# Side-chain replacements in a nanobody against a DUF4258 protein

The target is a bacterial DUF4258 domain-containing protein.

Target sequence: MKVILRPHLKIRLKERKIPQKYPEIIVISPENKYLDTETNHQIVVKKLVYNEKLRPMVVSYDIIDSTIQIITIHPISEQEIQNKLNRKRWIKNEEN

Starting nanobody, numbered sequentially along the chain: EVQLVESGGGLVKPGGSLRLSCAASGFTISGYTMAWFRQAPGKEREFVSAIFTDGATLYVDSVKGRFTISRDNAKNSLYLQMNSLRAEDTAVYYCAAIFFELYMNHALTYWGQGTLVTVSS

Predicted complex (target, then binder):
């Protein structure tokens, strides 16, 4: 059995100077939803002010039963998002 | 026991108004982000509005200026005032309480049973 230790989100937010409310805002009201085809993590993106500029912020998370477990939060460029979509690393997580 | 009970749904004509209520028991809503979600037939549940513990509000763009979220801590209740209703607002509306724990990297969400809003001629 492998135990994976994840850093505290609070510490990561402080180190990256990300507002404490951002993970909650992104998770509850995402602008885009994707599935990471390599990890099966849920990916949610929302444009928010970061370092005085409006830019995409991404959260990755797992769902275990009724619990959302946040894995990462960081800014991401539009080009990086397009690269992941073009490579099919991220796919749209919507049903139409 | 944690319980969220929505009420106030019904049939209304386009352009009409409706006020949804959500009565909470088993916890104090002031310690939670309170939110409304909706689910139209055949579609995924979508975010509508939230009021955070500090009183800040958030709305999906399609309802801004038409819907107003509020809470009454003394009644332990959440409200959604819906004005200028449109056919595309037809959905089951769910009340949610969200406890976001940054220290443990997780969120817990409690859901109500939902109340149906139908906007139709």
């Amino acid at each position: 059995m492998k135990v994976i230790l994840r850093p505290h989100l609070k510490i990561r937010l402080k180190e990256r100077k990300i507002p404490q409310k951002y993970p909650e805002i992104i998770v509850i009201s995402p602008e885009n939803k994707y599935l990471d085809t390599e990890t099966n993590h849920q990916i949610v993106v929302k444009k928010l002010v970061y370092n005085e500029k409006l830019r995409p912020m991404v959260v990755s998370y797992d769902i275990i039963d009724s619990t959302i477990q946040i894995i990462t939060i960081h800014p991401i460029s539009e080009q990086e998002i397009q690269n992941k979509l073009n490579r099919k690393r991220w796919i749209k997580n919507e049903e139409n | 026991e944690v319980q969220l009970v929505e009420s106030g749904g019904g049939l209304v004509k386009p352009g009409g108004s409706l006020r949804l209520s959500c009565a909470a028991s088993g916890f104090t809503i002031s310690g939670y982000t309170m939110a409304w979600f909706r689910q139209a037939p055949g579609k995924e549940r979508e975010f509508v509005s939230a009021i955070f513990t500090d009183g800040a509000t958030l709305y999906v763009d399609s309802v801004k200026g038409r819907f107003t979220i509020s809470r009454d801590n003394a009644k332990n209740s959440l409200y959604l005032q819906m004005n200028s209703l449109r056919a595309e607002d037809t959905a089951v509306y769910y009340c949610a309480a969200i406890f976001f724990e940054l220290y443990m990297n997780h969120a817990l969400t409690y859901w109500g049973q939902g109340t149906l809003v139908t906007v139709s001629s």

All structures and binding effects described here are computed predictions, not measurements.

## 1. Asn105Asp

We evaluate Asn105Asp in CDR3, and this variant is predicted to bind far more weakly than the start. Asn105 hydrogen-bonds to the target's backbone at Pro7 and Leu9, rests against Leu9, and pairs its own backbone with that of target Ile70. With aspartate, no reliable binding arrangement emerges, probably because its charged side chain cannot donate hydrogen bonds as the amide does. The start remains the working design.

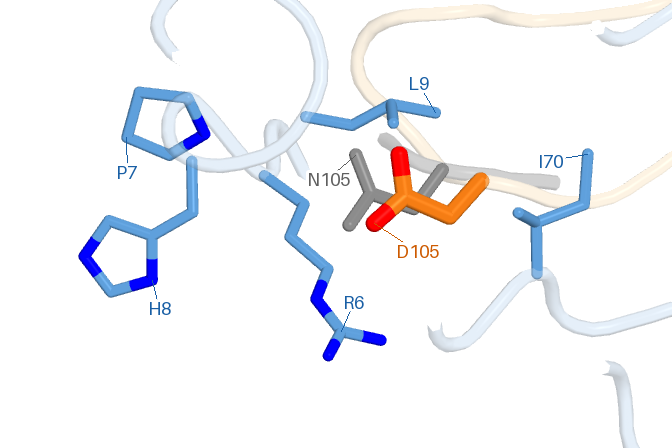
Asn105Asp near target Pro7, Leu9 and Ile70, with the old side chain gray, the new one orange and target residues blue. Dashes in these pictures mark polar contacts in a single prediction; a bond that most other predictions lack is treated as absent in the text.

## 2. Phe52Tyr

According to the model, Phe52Tyr in CDR2 likely diminishes binding greatly. Phe52 lies against Lys21, Glu24, Ile25 and Ile28 on a target helix, whereas the variant cannot be placed with confidence. Tyrosine adds only a hydroxyl, which suggests that this site lacks room or a partner for it.

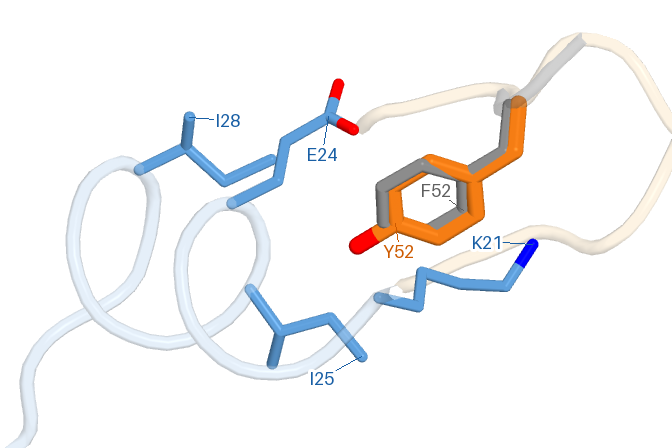
Phe52Tyr, laid onto the earlier pose, beside target Lys21, Glu24, Ile25 and Ile28.

## 3. Ala107Leu

The Ala107Leu replacement in CDR3 is predicted to help binding. Alanine offers only a backbone hydrogen bond to target Ile68. Leucine keeps that bond and adds side-chain contact with target Glu24, Val27 and Ile68, plausibly filling a space between helix and strand.

Elsewhere, binder Glu44, Ile98 and Phe100 gain contact with target Glu95, Glu24 and Leu9, respectively, while binder Tyr103 loses its backbone hydrogen bond to target His8. This variant becomes the working design.

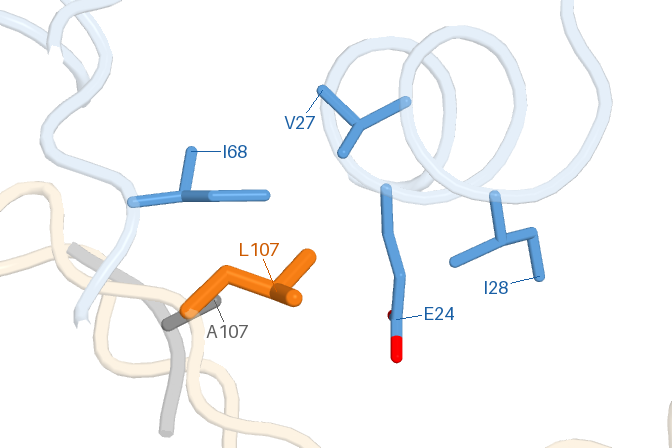
Ala107Leu among target Glu24, Val27, Ile28 and Ile68.

## 4. Phe52Asn

Predicted binding after Phe52Asn is much worse than that of the working design. The ring covers target Lys21, Glu24 and Ile25, and without it no convincing complex is found. A small, polar amide is probably a poor substitute for a broad nonpolar face against this helix.

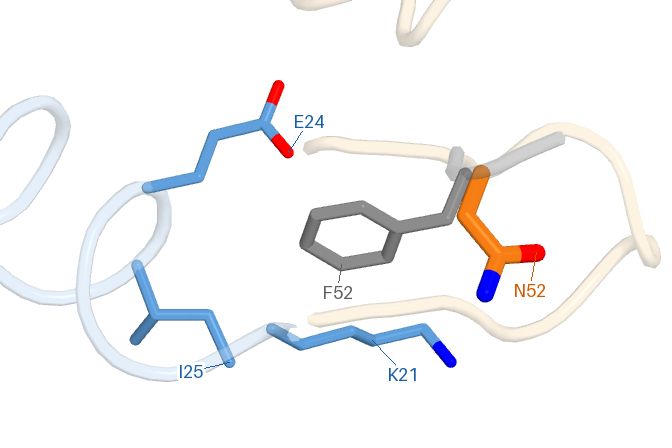
Phe52Asn, overlaid on the earlier pose, with target Lys21, Glu24 and Ile25.

## 5. Phe52Tyr and Tyr103Ser

We evaluate Phe52Tyr together with Tyr103Ser in CDR3, and the variant is expected to bind far more weakly than the working design. Beforehand, Phe52 sits on the target helix, and Tyr103 both touches and hydrogen-bonds to target Lys10. Afterwards, the nanobody's placement is uncertain. This pair alone cannot tell us what each replacement costs.

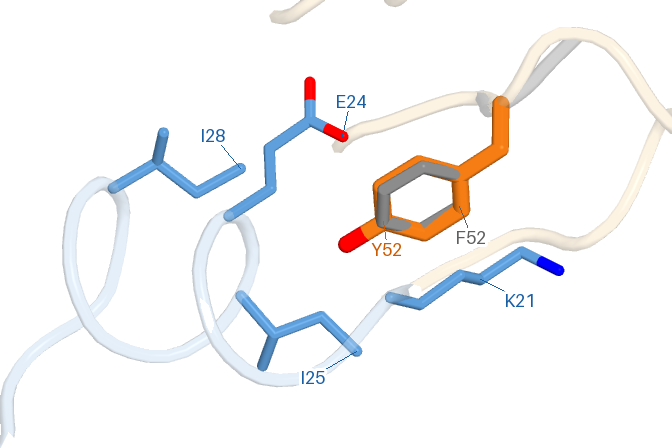
Phe52Tyr, superimposed on the earlier pose, near target Lys21, Glu24, Ile25 and Ile28.

## 6. Leu107Arg

The model indicates that Leu107Arg likely weakens binding sharply. Leucine nestles among target Glu24, Val27 and Ile68, while the arginine variant has no dependable fit. Although nearby Glu24 might seem to invite a positive charge, a long, charged side chain probably suits the nonpolar neighbours badly.

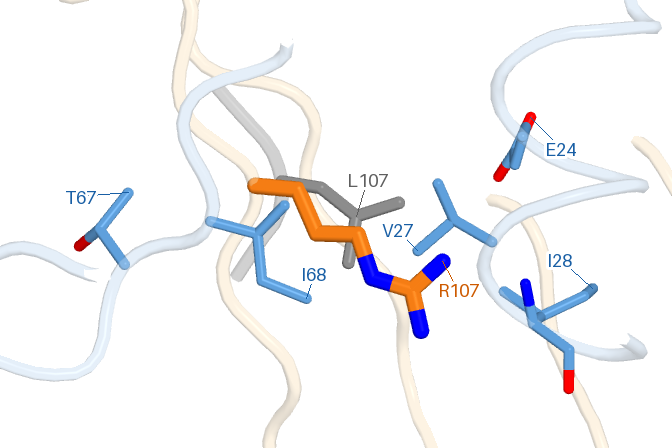
Leu107Arg, laid onto the earlier pose, beside target Glu24, Val27 and Ile68.

## 7. Tyr103Ser

On its own, the Tyr103Ser replacement hurts predicted binding severely. Tyrosine supplies both packing and a hydrogen bond at target Lys10, and the serine variant yields no trustworthy complex. Serine retains a hydroxyl, so the missing ingredient seems to be the ring's surface or reach.

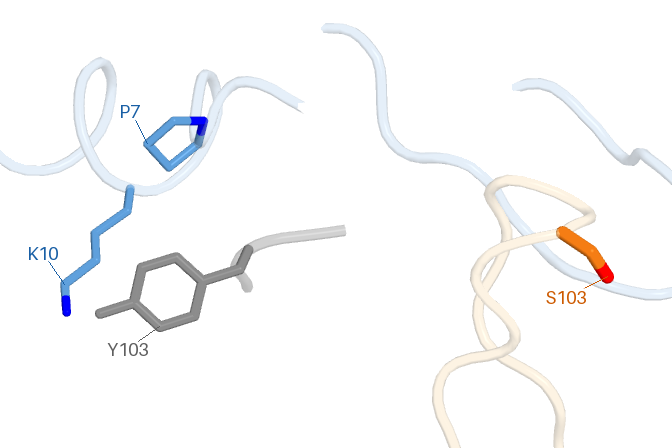
Tyr103Ser, overlaid on the earlier pose, with target Pro7 and Lys10.

## 8. Leu102Arg and Leu107Gln

Computed binding after Leu102Arg and Leu107Gln, both in CDR3, is far worse than that of the working design. The nanobody also sits differently. Leu102 contacts target Leu9 and Gln20, whereas Arg102 meets target Ile63 and forms a salt bridge with Asp65. Gln107 gives up leucine's packing and backbone bond, and only grazes target residues such as Val27, Ile28 and Pro30. The new salt bridge apparently cannot repay those losses.

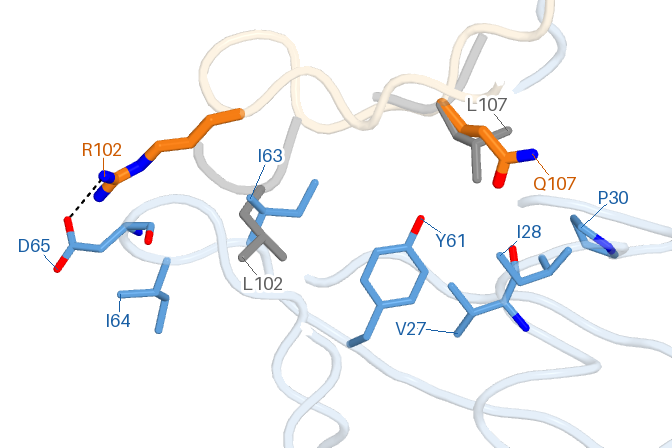
Leu102Arg and Leu107Gln, with the old binder laid onto the new pose, near target Val27, Ile28, Ile63 and Asp65.

## 9. Leu107His

With Leu107His, the nanobody is predicted to bind much more weakly than the working design. Leucine's fit against target Glu24, Val27 and Ile68 gives way to an ill-defined complex. A flat, polar ring probably matches this space less well than a branched hydrocarbon does.

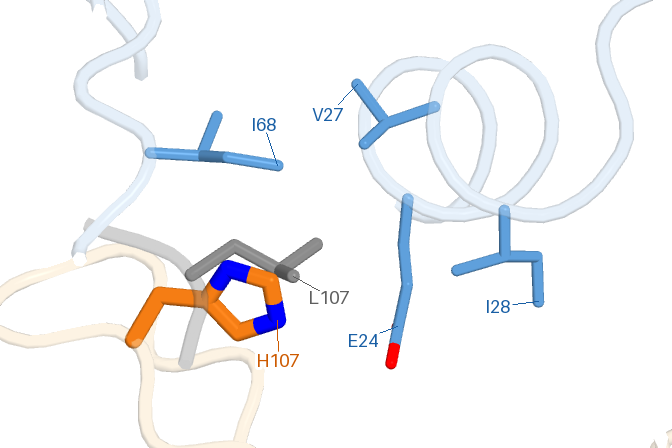
Leu107His, superimposed on the earlier pose, among target Glu24, Val27, Ile28 and Ile68.

## 10. Asn105Lys

From what the model says, Asn105Lys likely diminishes binding. Asparagine hydrogen-bonds to the target's backbone at Leu9 and Ile70, but lysine merely brushes target Gln42 and Ile63. Binder Glu44, Phe100 and Leu102 also lose contact with target Glu95, Leu9 and Gln20, respectively. Lysine can donate hydrogen bonds, so the site seems to depend on asparagine's compact, neutral shape as well.

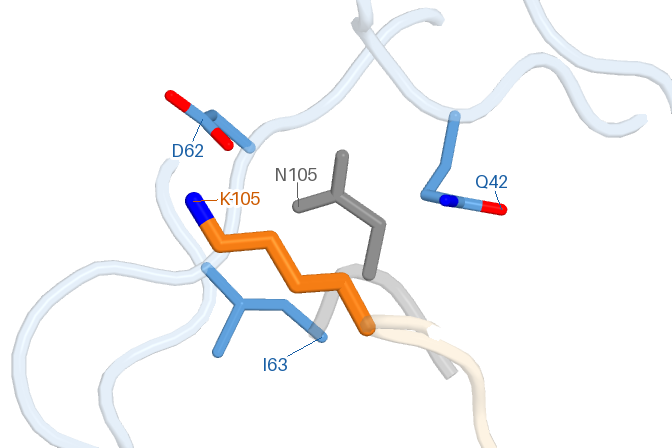
Asn105Lys, with the old binder laid onto the new pose, near target Gln42, Asp62 and Ile63.

## 11. Leu102Lys

The Leu102Lys replacement is expected to hurt binding. Leucine leans on target Leu9 and Gln20, whereas lysine finds no lasting partner and the nanobody adopts another orientation. A charge is plausibly unwelcome beside the nonpolar Leu9.

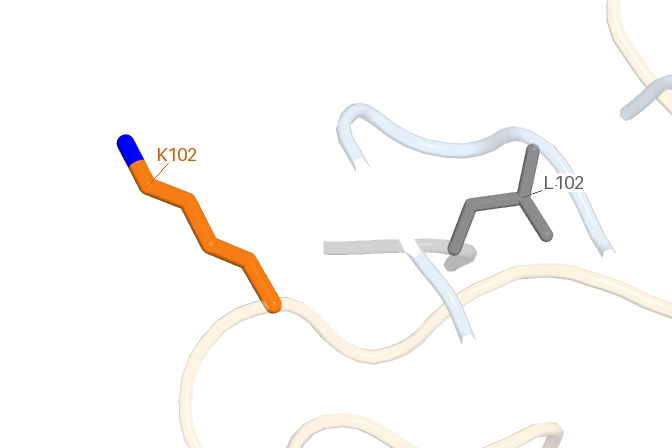
Leu102Lys, with the old binder laid onto the new pose and no target residue close enough to draw.

## 12. Ile98Asp

Modelled binding after Ile98Asp in CDR3 falls far below that of the working design. Isoleucine touches target Glu24 and Ile28, and the variant cannot be positioned reliably. Aspartate likely carries two penalties: less nonpolar contact with Ile28, and repulsion from Glu24.

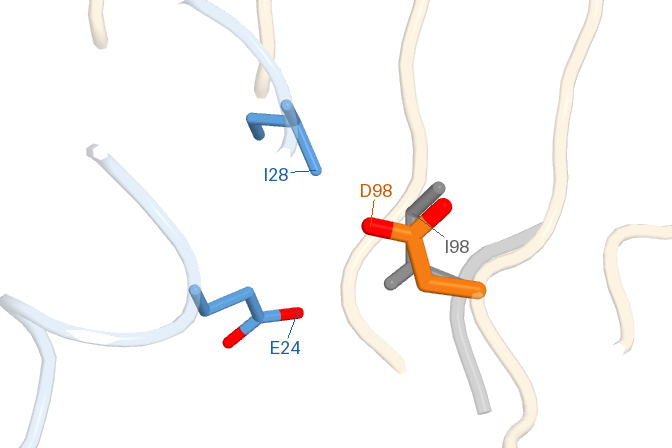
Ile98Asp, overlaid on the earlier pose, beside target Glu24 and Ile28.

## 13. Phe100His

We evaluate Phe100His in CDR3, and this variant is predicted to bind far more weakly than the working design. Phe100 spans target Leu9, Pro23, Glu24 and Ile70, a largely nonpolar patch. With histidine, the binding geometry is uncertain. Keeping a ring is apparently not enough when that ring is smaller and more polar.

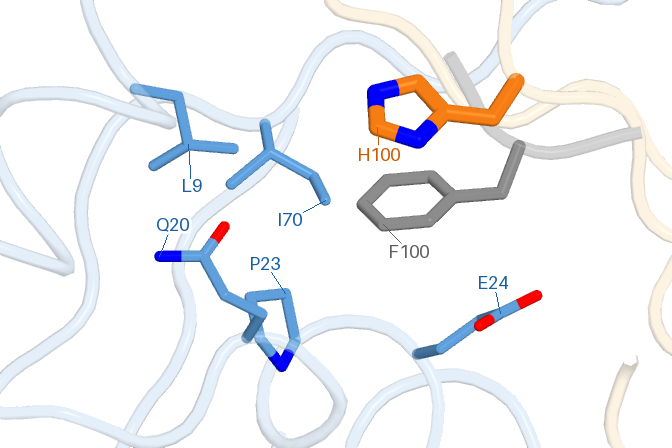
Phe100His among target Leu9, Gln20, Pro23, Glu24 and Ile70.

## 14. Ala56Glu and His106Ser

According to the model, Ala56Glu in CDR2 and His106Ser in CDR3 together likely enhance binding. Ala56 scarcely reaches target Lys21, while glutamate forms a salt bridge with it. His106 rests on target Thr67 and Gln69, while serine only skims that strand. Binder Leu108 gains contact with target Thr67, and binder Glu44 loses contact with target Glu95.

The salt bridge is an appealing explanation, but the smaller serine might also let the loop settle, and neither replacement is tested alone. Both enter the working design.

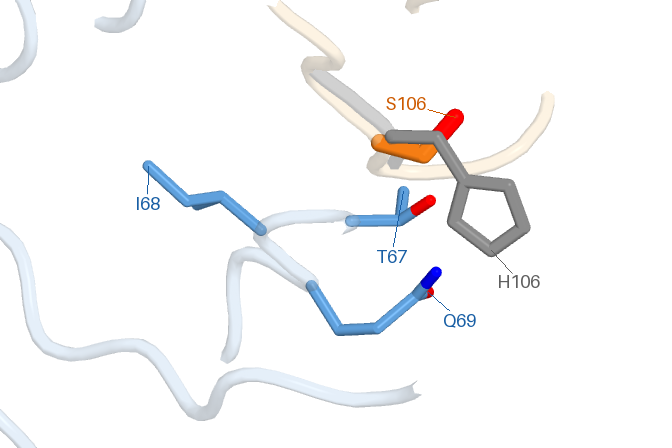
His106Ser beside target Thr67, Ile68 and Gln69.

## 15. Met104Ser

The Met104Ser replacement in CDR3 is roughly neutral for predicted binding. Both side chains make only glancing contact with target Gln69, although binder Glu44 regains contact with target Glu95. Methionine's bulk seems to contribute little here. The working design keeps Met104.

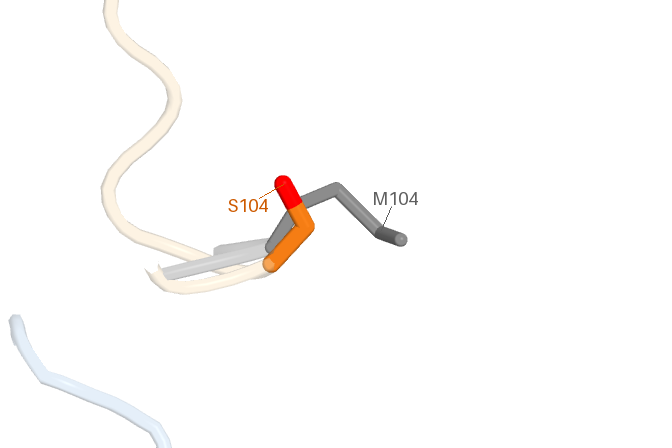
Met104Ser, with no target residue near enough to show.

## 16. Glu101Ser

Predicted binding after Glu101Ser in CDR3 is better than that of the working design. Neither side chain touches the target consistently, so the contacts do not explain the gain. Ser101 is carried forward.

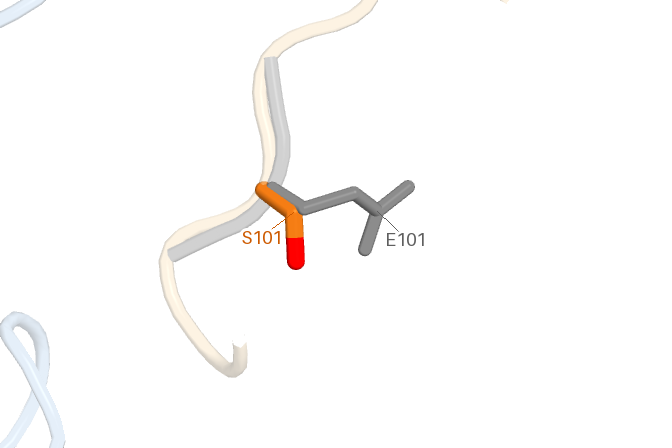
Glu101Ser, with no target residue within drawing distance.

## 17. Leu108Arg

With Leu108Arg in CDR3, the nanobody is expected to bind much more weakly than the working design. Leucine lies against target Thr67, and no credible arrangement emerges for arginine. Its length and charge may disturb the neighbouring backbone pairing between binder Leu107 and target Ile68.

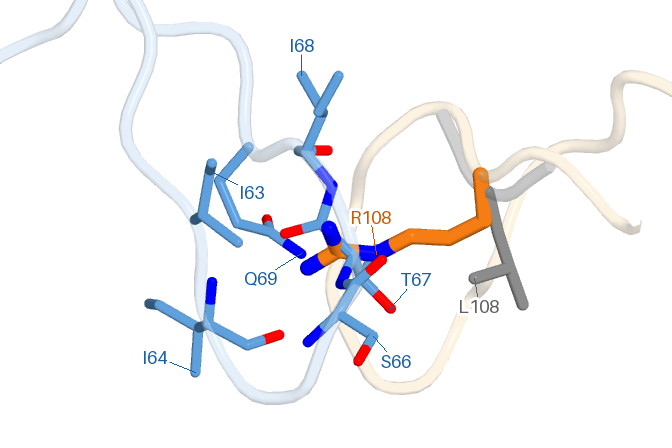
Leu108Arg, laid onto the earlier pose, near target Ser66, Thr67, Ile68 and Gln69.

## 18. Tyr103Ser and Leu107Gly

The model suggests that Tyr103Ser with Leu107Gly likely diminishes binding greatly. In the working design, Tyr103 now rests against target His8. Both positions keep their backbone hydrogen bonds, to target His8 and Ile68 respectively, but lose their side-chain packing. Binder Leu102 gains contact with target Leu13, while binder Ile98, Phe100 and Leu108 lose target Glu24, Leu9 and Thr67, respectively.

Backbone bonds alone appear insufficient. Since Tyr103Ser is already costly by itself in variant 7, glycine's share is unknown. Neither replacement is kept.

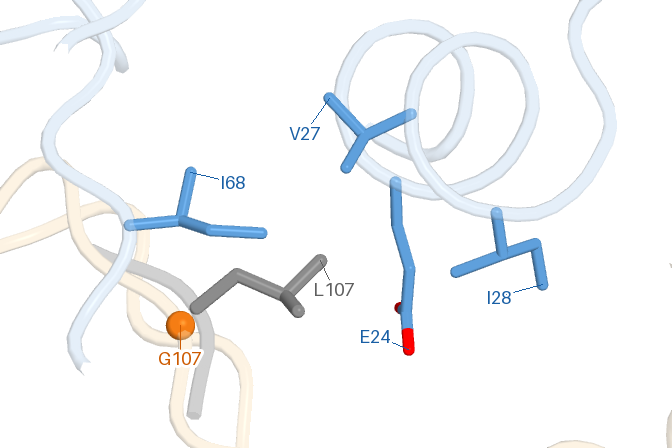
Leu107Gly among target Glu24, Val27, Ile28 and Ile68.

## The resulting design and the target's preferences

The best design overall is variant 16, which carries Ala56Glu, Glu101Ser, His106Ser and Ala107Leu. It is predicted to bind far better than the start, and its interface is modelled with confidence.

Final sequence: EVQLVESGGGLVKPGGSLRLSCAASGFTISGYTMAWFRQAPGKEREFVSAIFTDGETLYVDSVKGRFTISRDNAKNSLYLQMNSLRAEDTAVYYCAAIFFSLYMNSLLTYWGQGTLVTVSS

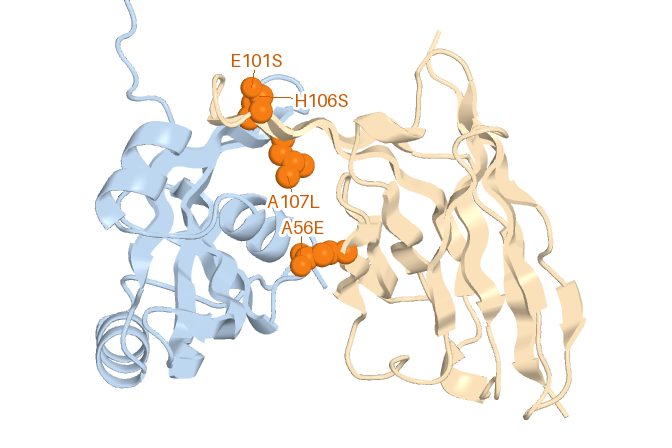
The whole final complex, with the target pale blue, the binder pale orange and side chains that differ from the start as orange spheres.

The predictions favor a nonpolar core on the binder. Phe52 and Ile98 cover the target helix from Lys21 to Ile28, Phe100 and Leu107 bridge that helix and the strand bearing Ile68 and Ile70, and Leu102 and Leu108 rest on target Leu9 and Thr67. They also favor a tyrosine at binder position 103, near target His8 and Lys10, and a neutral asparagine at 105 to bond with the target's backbone.

Around this core, binder Asp54 and Glu56 pair with target Lys21, binder Glu44 pairs with target Lys33, and binder Thr33 hydrogen-bonds to target Glu24, though none of these contacts is tested in isolation. Serine is favored at binder position 101, tolerated at 104, and acceptable at 106 alongside Glu56.

The replacements to avoid, by these predictions, are those that bring charge to binder positions 98, 102, 105, 107 or 108, add polarity at 52, 100 or 107, or strip the ring from 103.